Antibody substitutions against a Chloroflexota ABM domain

A proline set within a helix marks this site on an ABM domain-containing protein from Chloroflexota. The binder is an antibody Fv. Structures and outcomes here are all computed, so even plausible effects on binding remain predictions.

Target sequence: MAAISRTVISIKEGKMGDAYQLVDAQSHLASEIDGMIGFLVAQTGENELTVMGVYETTKAAETATPVVMQAMGTMASLMEGEPNRGIYPGVWFSE

Starting design: VH: QVQLVQSGAEVKKPGASVKVSCRASGYTIKYHFTHWVRQAPGQGLEWMGWSFSWIDMTNYTQKFQGRVTLTTDTSINTAYMELSRLRPDDTAVYYCARDNLTETGSFVLDPWGQGTLVTVSS VL: QSVLTQPPSASGSPGQSVTISCTGTSNDVKLMRRLSWYQHHPGKAPKLMIYEVTKRASGVPDRFSGSKSGNTASLTVSGLQAEDEADYYCNSRTADNEIVFGGGTKLTVL

Here is the predicted structure of the unmutated complex.
């Protein structure tokens, strides 16, 4: 069963532009995470980003959590509070 | 300047424990894996484990499970490796290393600490 | 135990080129893609030389280069100099972020 991670990140006021630059710098991260099919980053509020990762299995998503959190650590100075992360069984569709 | 500075050399008897410190400067240790690697005389580099204090996780090789404890004091930006029930074949230079994400999305060990010699003898 | 195999030694004269191999024992394609090379002079900290098989770390001279073919990665040191005499380790990692080192190659400059 495929899995989807959702990580909600609050960004300090005025720091969203810096956050976009760091996100862009991480565009190749999926190639370092085994079992990750891809990930998306959406601005879900004025000062909010939501990262969704798509994984082949729930185990792959669980195994990836430490590595994903290390990558999010590059944005630690831009964050307001701690990221809110969950892993959910799910399906994805592509062409 | 990003660097790791380790505590000084130790001489221990079999059965004792040793705790090696690894102080980070130029970055915040909380947000990185810290790896521990040792090299016994005449041997290659041997990975022991990592710690990641942000999510309070550790991982050790099976060889060291039950004898090694990796901790971090984020208030002083310092990681620790404690090895218990020491044996003569634990004589080695022990290194800490930062796991760092490159601009291209790869993880590498950079920098390393200078190493700590631990000698276990009667 | 190592899943990366290196020759125990290599040698060359000043100005020559030397190639050190690192062969994987598994079919994990990502293991070889993540491969890095570390230089270790005894008594000093190991130093990152090459990452992602071919990319030089900051401050590393361009006479150090990396490549791979199939399940074998190679580190080539051209224009060999006395200070290149050191141990060289290939390194990669598993999905669980466990570090895998090759056995190391002692490079001697004759």

H: and L: mark the antibody's heavy and light chains, each numbered sequentially. Residues without a prefix belong to the target.

The first variant changes H:tryptophan 54 to tyrosine and L:arginine 33 to lysine. In CDR-H2, the tryptophan lies against Met69, Met72, Gly73 and Pro83 and hydrogen-bonds to Glu82; in CDR-L1, the arginine bonds to Glu32 and the Ser31 backbone. This is a far poorer predicted binder than the start. No reliable pose emerges, though tyrosine would plausibly cover less of that greasy patch.

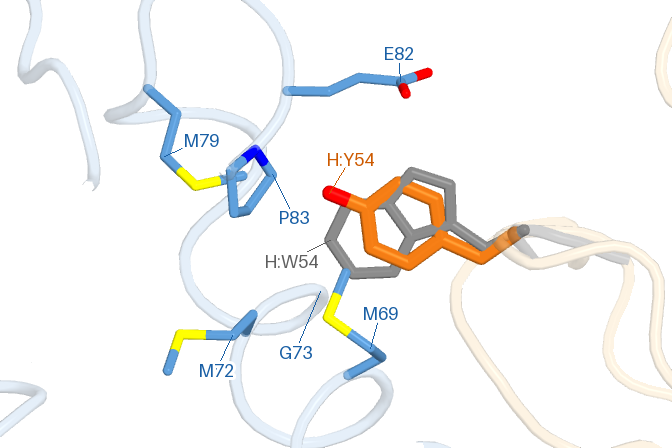
H:tryptophan 54 to tyrosine near Met69, Met72 and Glu82, with the old side chain gray, the new one orange and target residues blue. Dashes in these pictures mark polar contacts in a single prediction; a bond that most other predictions lack is treated as absent in the text.

Next come H:phenylalanine 52 to tyrosine and H:aspartate 99 to leucine. The ring rests on Pro66, Met69 and Gln70, while the CDR-H3 aspartate touches Gln70 and bonds to it through its own backbone. The result is a poorer predicted binder. H:Tyr52 adds hydrogen bonds to the helix backbone, but H:Leu99 keeps only its backbone bond and L:Lys30 loses a salt bridge to Asp34. Burying a hydroxyl may cost more than it returns.

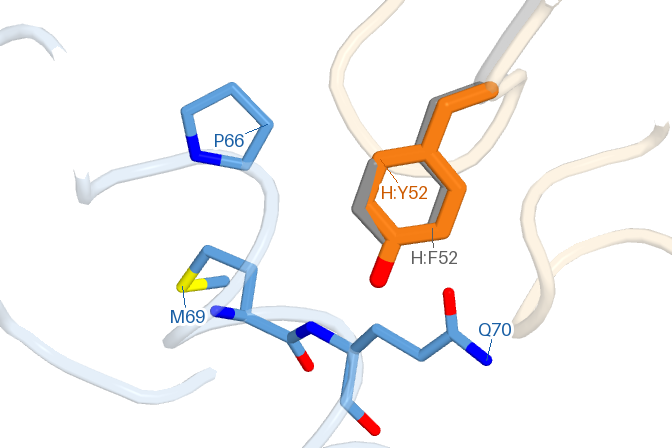
H:phenylalanine 52 to tyrosine beside Pro66, Met69 and Gln70.

Another variant takes H:aspartate 99 to phenylalanine, away from its side chain's place by Gln70, and H:serine 106 to arginine, where the serine has no lasting contact. A better predicted binder results, and both substitutions carry forward. H:Phe99 retains the backbone bond, while H:Arg106 reaches His28 and Ser31 and forms a salt bridge with Glu32. Complementing that acid probably helps, though neither substitution is tested alone.

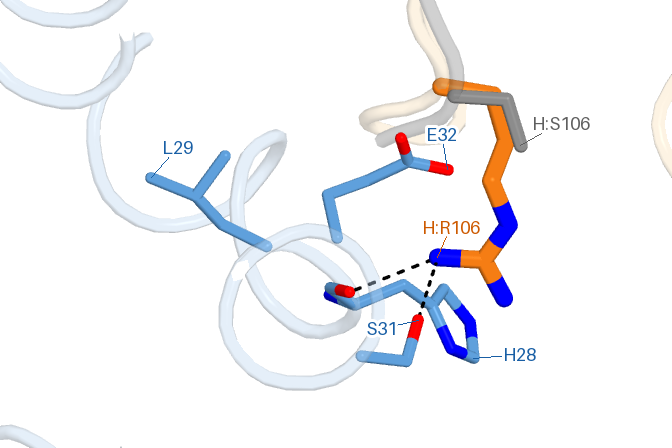
H:serine 106 to arginine beside His28, Ser31 and Glu32.

H:phenylalanine 52 to leucine and H:isoleucine 55 to threonine alter neighbors that both cover Pro66 and Met69, the ring also meeting Gln70. Against the best design so far, this is a much poorer predicted binder. H:Leu52 reaches only Pro66 and H:Thr55 only Met69, suggesting that smaller side chains leave this nonpolar face underfilled.

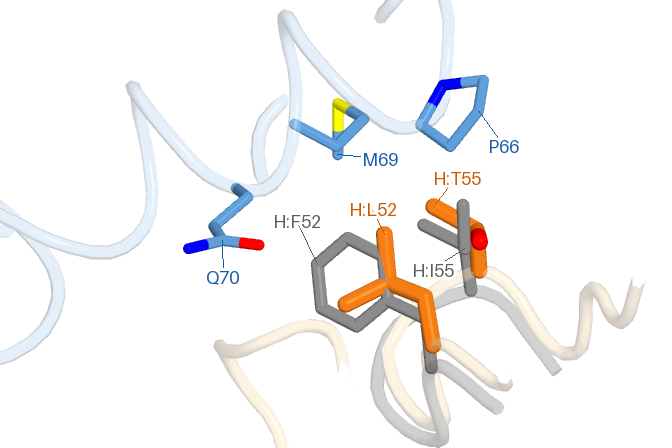
H:phenylalanine 52 to leucine and H:isoleucine 55 to threonine near Pro66, Met69 and Gln70.

H:phenylalanine 33 to tyrosine is paired with H:arginine 106 to tyrosine. The CDR-H1 ring lies over Pro66, Val67 and Gln70, and the arginine engages His28, Ser31 and Glu32. Together they give a poorer predicted binder. H:Tyr33 gains a bond to the Val67 backbone and H:Tyr106 bonds to His28, but these may not make up for the lost salt bridge to Glu32.

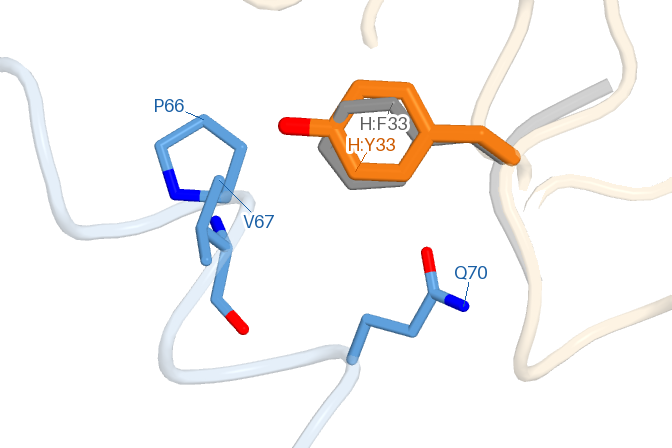
H:phenylalanine 33 to tyrosine beside Pro66, Val67 and Gln70.

On the light chain, L:arginine 34 to serine accompanies L:asparagine 97 to glutamate. The arginine pairs with Asp34, and the CDR-L3 asparagine bonds to the Thr63 backbone. The variant is a poorer predicted binder. L:Ser34 only brushes Glu32, and L:Glu97 rests against Val67. Removing a positive charge and adding a negative one probably suits this acidic site badly.

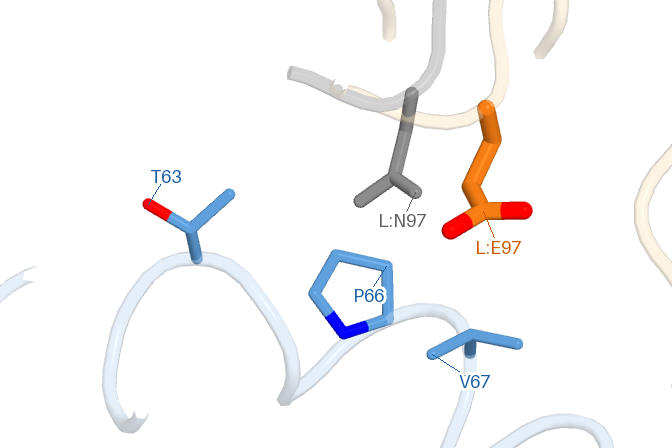
L:asparagine 97 to glutamate near Thr63 and Val67.

H:isoleucine 55 to valine and L:arginine 34 to isoleucine replace residues that respectively cover Pro66 and Met69 and pair with Asp34. The pair makes a far poorer predicted binder. H:Val55 touches only Met69, and L:Ile34 scarcely meets Glu32. A shortened nonpolar side chain and a missing salt bridge could both contribute.

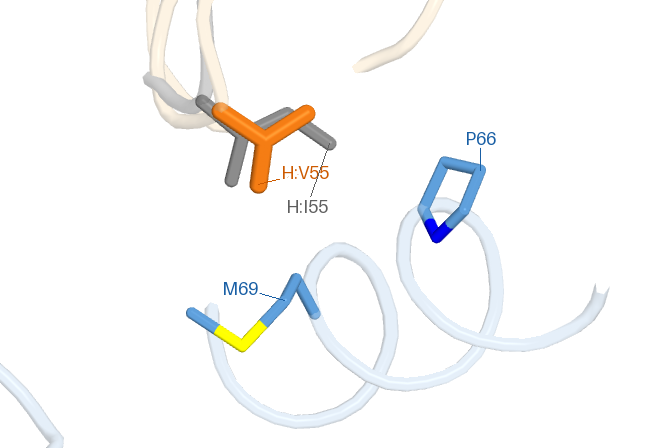
H:isoleucine 55 to valine beside Pro66 and Met69.

H:tyrosine 31 to glycine comes with L:threonine 94 to aspartate. The CDR-H1 tyrosine lies on Gly73 and Ala76, while the threonine grazes Asp34. This is a much poorer predicted binder, for which no dependable pose is found. Possibly glycine leaves the helix uncovered, or the new acid repels Asp34.

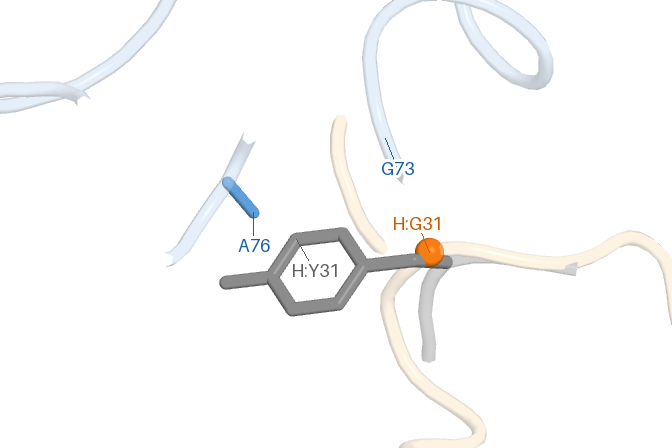
H:tyrosine 31 to glycine near Gly73 and Ala76.

H:lysine 30 to histidine and H:phenylalanine 33 to isoleucine both fall in CDR-H1. The lysine hardly touches Glu82; the ring spans Pro66, Val67 and Gln70. Out comes a far better predicted binder, and both substitutions are kept. H:His30 has no persistent contact, while H:Ile33 retains Pro66 and the backbone bond to Gln70. H:Phe99 and H:Leu101 now settle on Val67, so the smaller residue may make room for CDR-H3, although its share of the gain is not isolated.

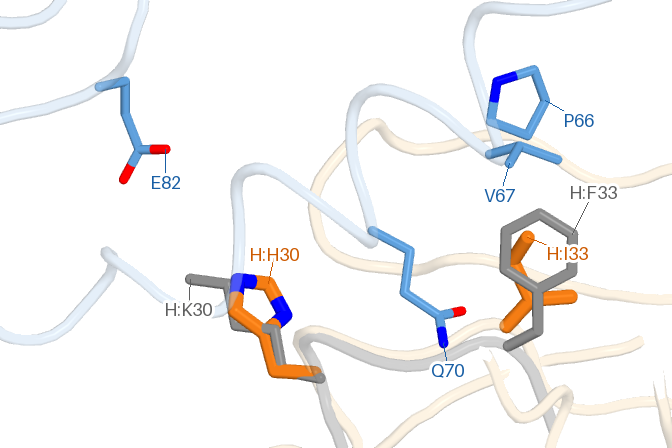
H:phenylalanine 33 to isoleucine and H:lysine 30 to histidine, with Pro66, Val67, Gln70 and Glu82.

H:tyrosine 31 to isoleucine and H:phenylalanine 107 to isoleucine replace one ring on Ala76 and another on Glu32 and Val67. Compared with the best design so far, the variant is a far poorer predicted binder. Both isoleucines keep those partners, and H:Ile31 adds Gly73, so the contacts explain little, apart perhaps from H:Leu101 leaving Val67.

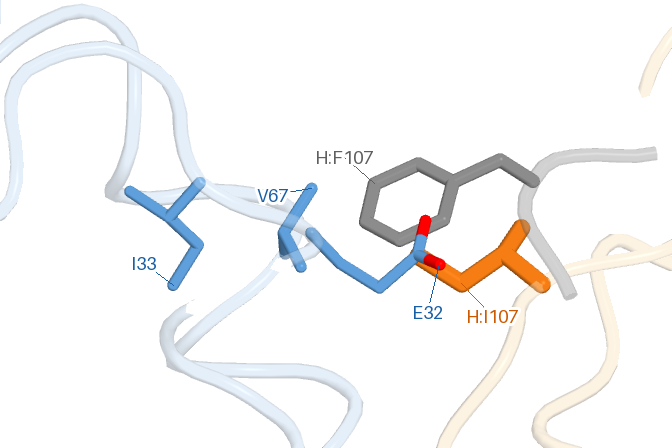
H:phenylalanine 107 to isoleucine beside Glu32 and Val67.

H:tyrosine 31 to asparagine is tried with L:lysine 30 to arginine, the old residues resting on Ala76 and skimming Asp34 respectively. A poorer predicted binder follows. H:Asn31 makes only glancing contact with Gln70 and Ala76, and L:Arg30 stays as marginal as the lysine, making the lost ring the likelier cause.

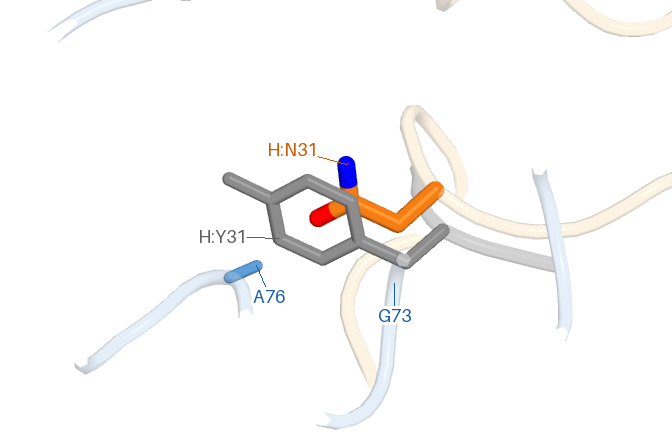
H:tyrosine 31 to asparagine near Gly73 and Ala76.

H:tyrosine 31 to methionine and H:arginine 106 to glycine swap out the ring on Ala76 and the salt bridge partner of Glu32. They yield a much poorer predicted binder. H:Met31 merely brushes Gln70, Gly73 and Ala76, and H:Gly106 offers Glu32 no charge. A flexible chain may cover this shallow surface less well than a flat ring.

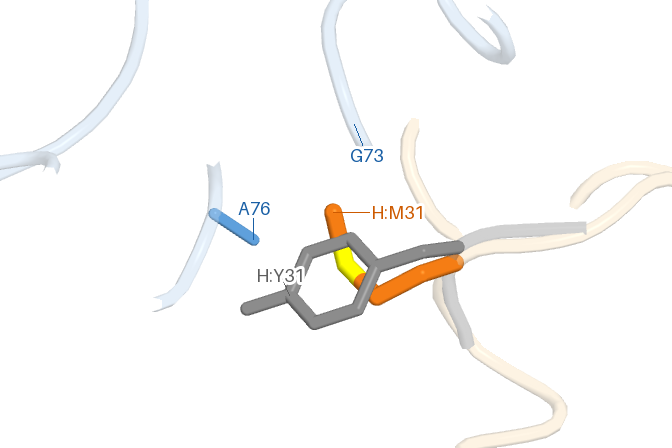
H:tyrosine 31 to methionine near Gly73 and Ala76.

H:glutamate 103 to leucine joins L:asparagine 97 to glycine. The glutamate grazes His28, and the asparagine touches Thr63 and bonds to its backbone. The variant is about as good a predicted binder as the best design so far, and is not kept. H:Leu103 skims Ala25 and L:Gly97 skims Thr63, so the lost bond seems dispensable.

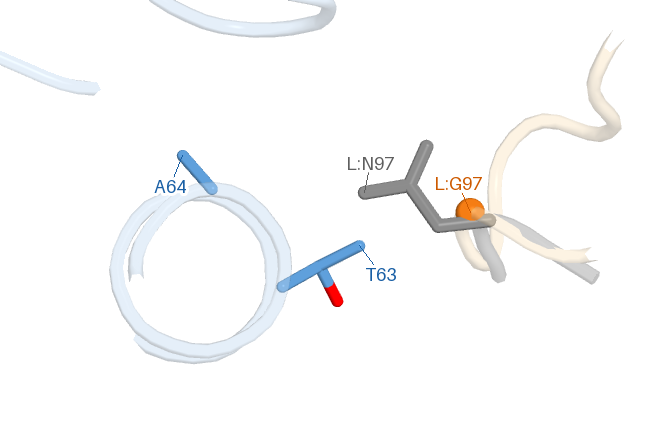
L:asparagine 97 to glycine beside Thr63 and Ala64.

Within CDR-H3, H:phenylalanine 99 to arginine and H:leucine 101 to phenylalanine alter two residues on Val67; the first also bonds to Gln70 and the second touches Ala71. This proves a poorer predicted binder. H:Phe101 keeps its partners and adds Gln70. H:Arg99 gains a bond to Gln70 but leaves Val67, and H:Ile33 loses its backbone bond. A charge may fit badly in this nonpolar cluster.

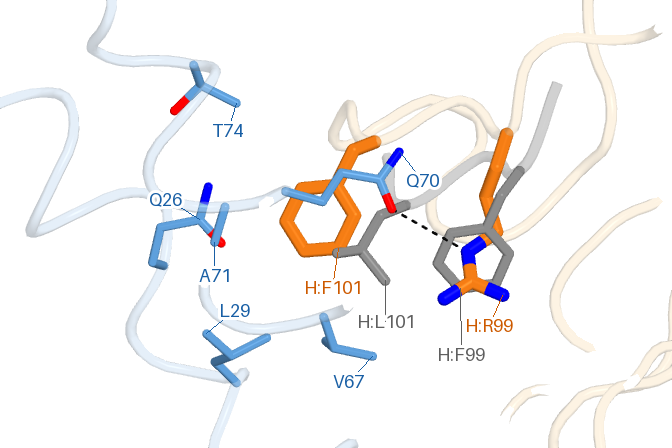
H:leucine 101 to phenylalanine and H:phenylalanine 99 to arginine near Val67, Gln70 and Ala71.

L:arginine 33 to lysine returns, now with L:alanine 95 to valine. Here the arginine pairs with Asp34 and the alanine just reaches Thr63. The variant is a comparable predicted binder and is set aside. L:Lys33 has no stable contact, and L:Val95 brushes Asp34 and Thr63. This tolerance points toward H:Tyr54 as the first variant's problem, though the background differs.

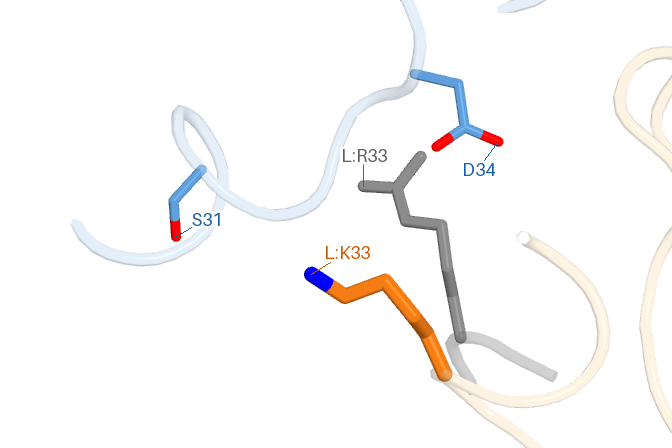
L:arginine 33 to lysine near Ser31 and Asp34.

H:isoleucine 33 to alanine is combined with L:aspartate 96 to leucine. The isoleucine covers Pro66 and bonds to Gln70 through its backbone; the aspartate pairs with Lys59. The outcome is a far poorer predicted binder. H:Ala33 keeps only the backbone bond, L:Leu96 holds no contact, and H:Phe99 and H:Leu101 slip off Val67. Alanine may be too small to support that cluster, and the lost salt bridge may also matter.

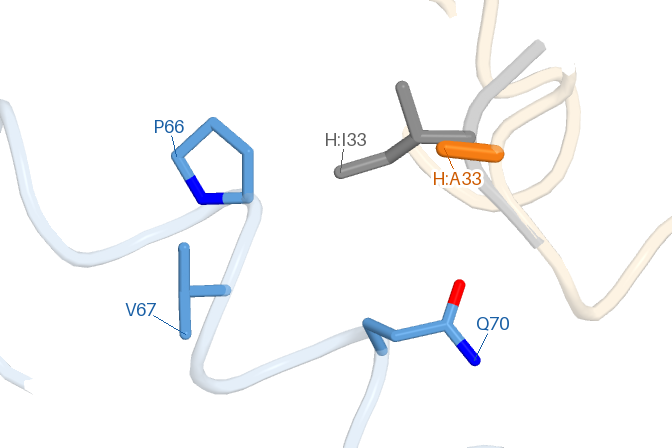
H:isoleucine 33 to alanine beside Pro66, Val67 and Gln70.

H:isoleucine 55 to methionine goes with H:leucine 101 to phenylalanine, replacing residues on Pro66 and Met69 and on Val67 and Ala71. Neither a better nor a poorer predicted binder to any clear degree, the variant is not adopted. H:Met55 touches only Met69, while H:Phe101 extends to Leu29 and Glu32. The effects may cancel, or both may be tolerated, which would implicate H:Arg99 in the earlier pairing.

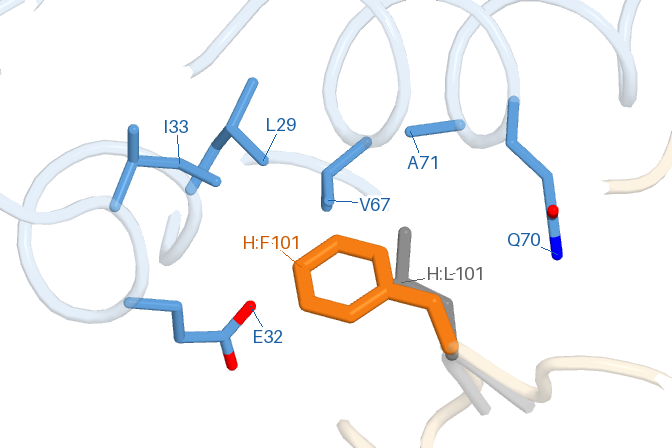
H:leucine 101 to phenylalanine among Leu29, Glu32, Val67 and Ala71.

The best design overall carries H:His30, H:Ile33, H:Phe99 and H:Arg106 with the original light chain. It is a far better predicted binder than the start, with a confidently modelled interface.

Final design: VH: QVQLVQSGAEVKKPGASVKVSCRASGYTIHYHITHWVRQAPGQGLEWMGWSFSWIDMTNYTQKFQGRVTLTTDTSINTAYMELSRLRPDDTAVYYCARFNLTETGRFVLDPWGQGTLVTVSS VL: QSVLTQPPSASGSPGQSVTISCTGTSNDVKLMRRLSWYQHHPGKAPKLMIYEVTKRASGVPDRFSGSKSGNTASLTVSGLQAEDEADYYCNSRTADNEIVFGGGTKLTVL

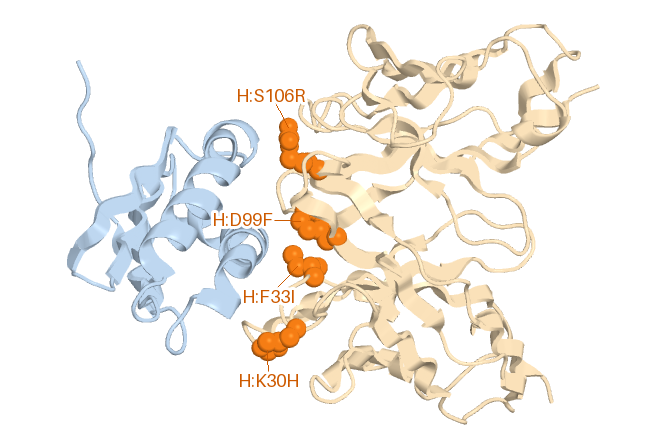
The final complex, with the target pale blue, the binder pale orange and side chains that differ from the start as orange spheres.

Although every substitution is tested in a pair, the predictions favor a consistent pattern. The helix from Pro66 to Ala76 takes nonpolar cover: H:Trp50, H:Phe52, H:Ile55, H:Met57 and a medium-sized H:Ile33 around Pro66; H:Phe99, H:Leu101 and H:Phe107 on Val67; and the rings of H:Trp54 on the methionine patch and H:Tyr31 on Ala76. Gln70 takes backbone hydrogen bonds from H:Ile33 and H:Phe99. Around this core, the predictions favor opposite charges, with H:Arg106 at Glu32, L:Arg34 at Asp34 and L:Asp96 at Lys59, while H:Glu103, L:Ala95 and L:Asn97 appear flexible. They disfavor replacing those rings, shortening H:Ile33 or H:Ile55, removing those charge pairs, and putting polar groups into the core for an extra hydrogen bond.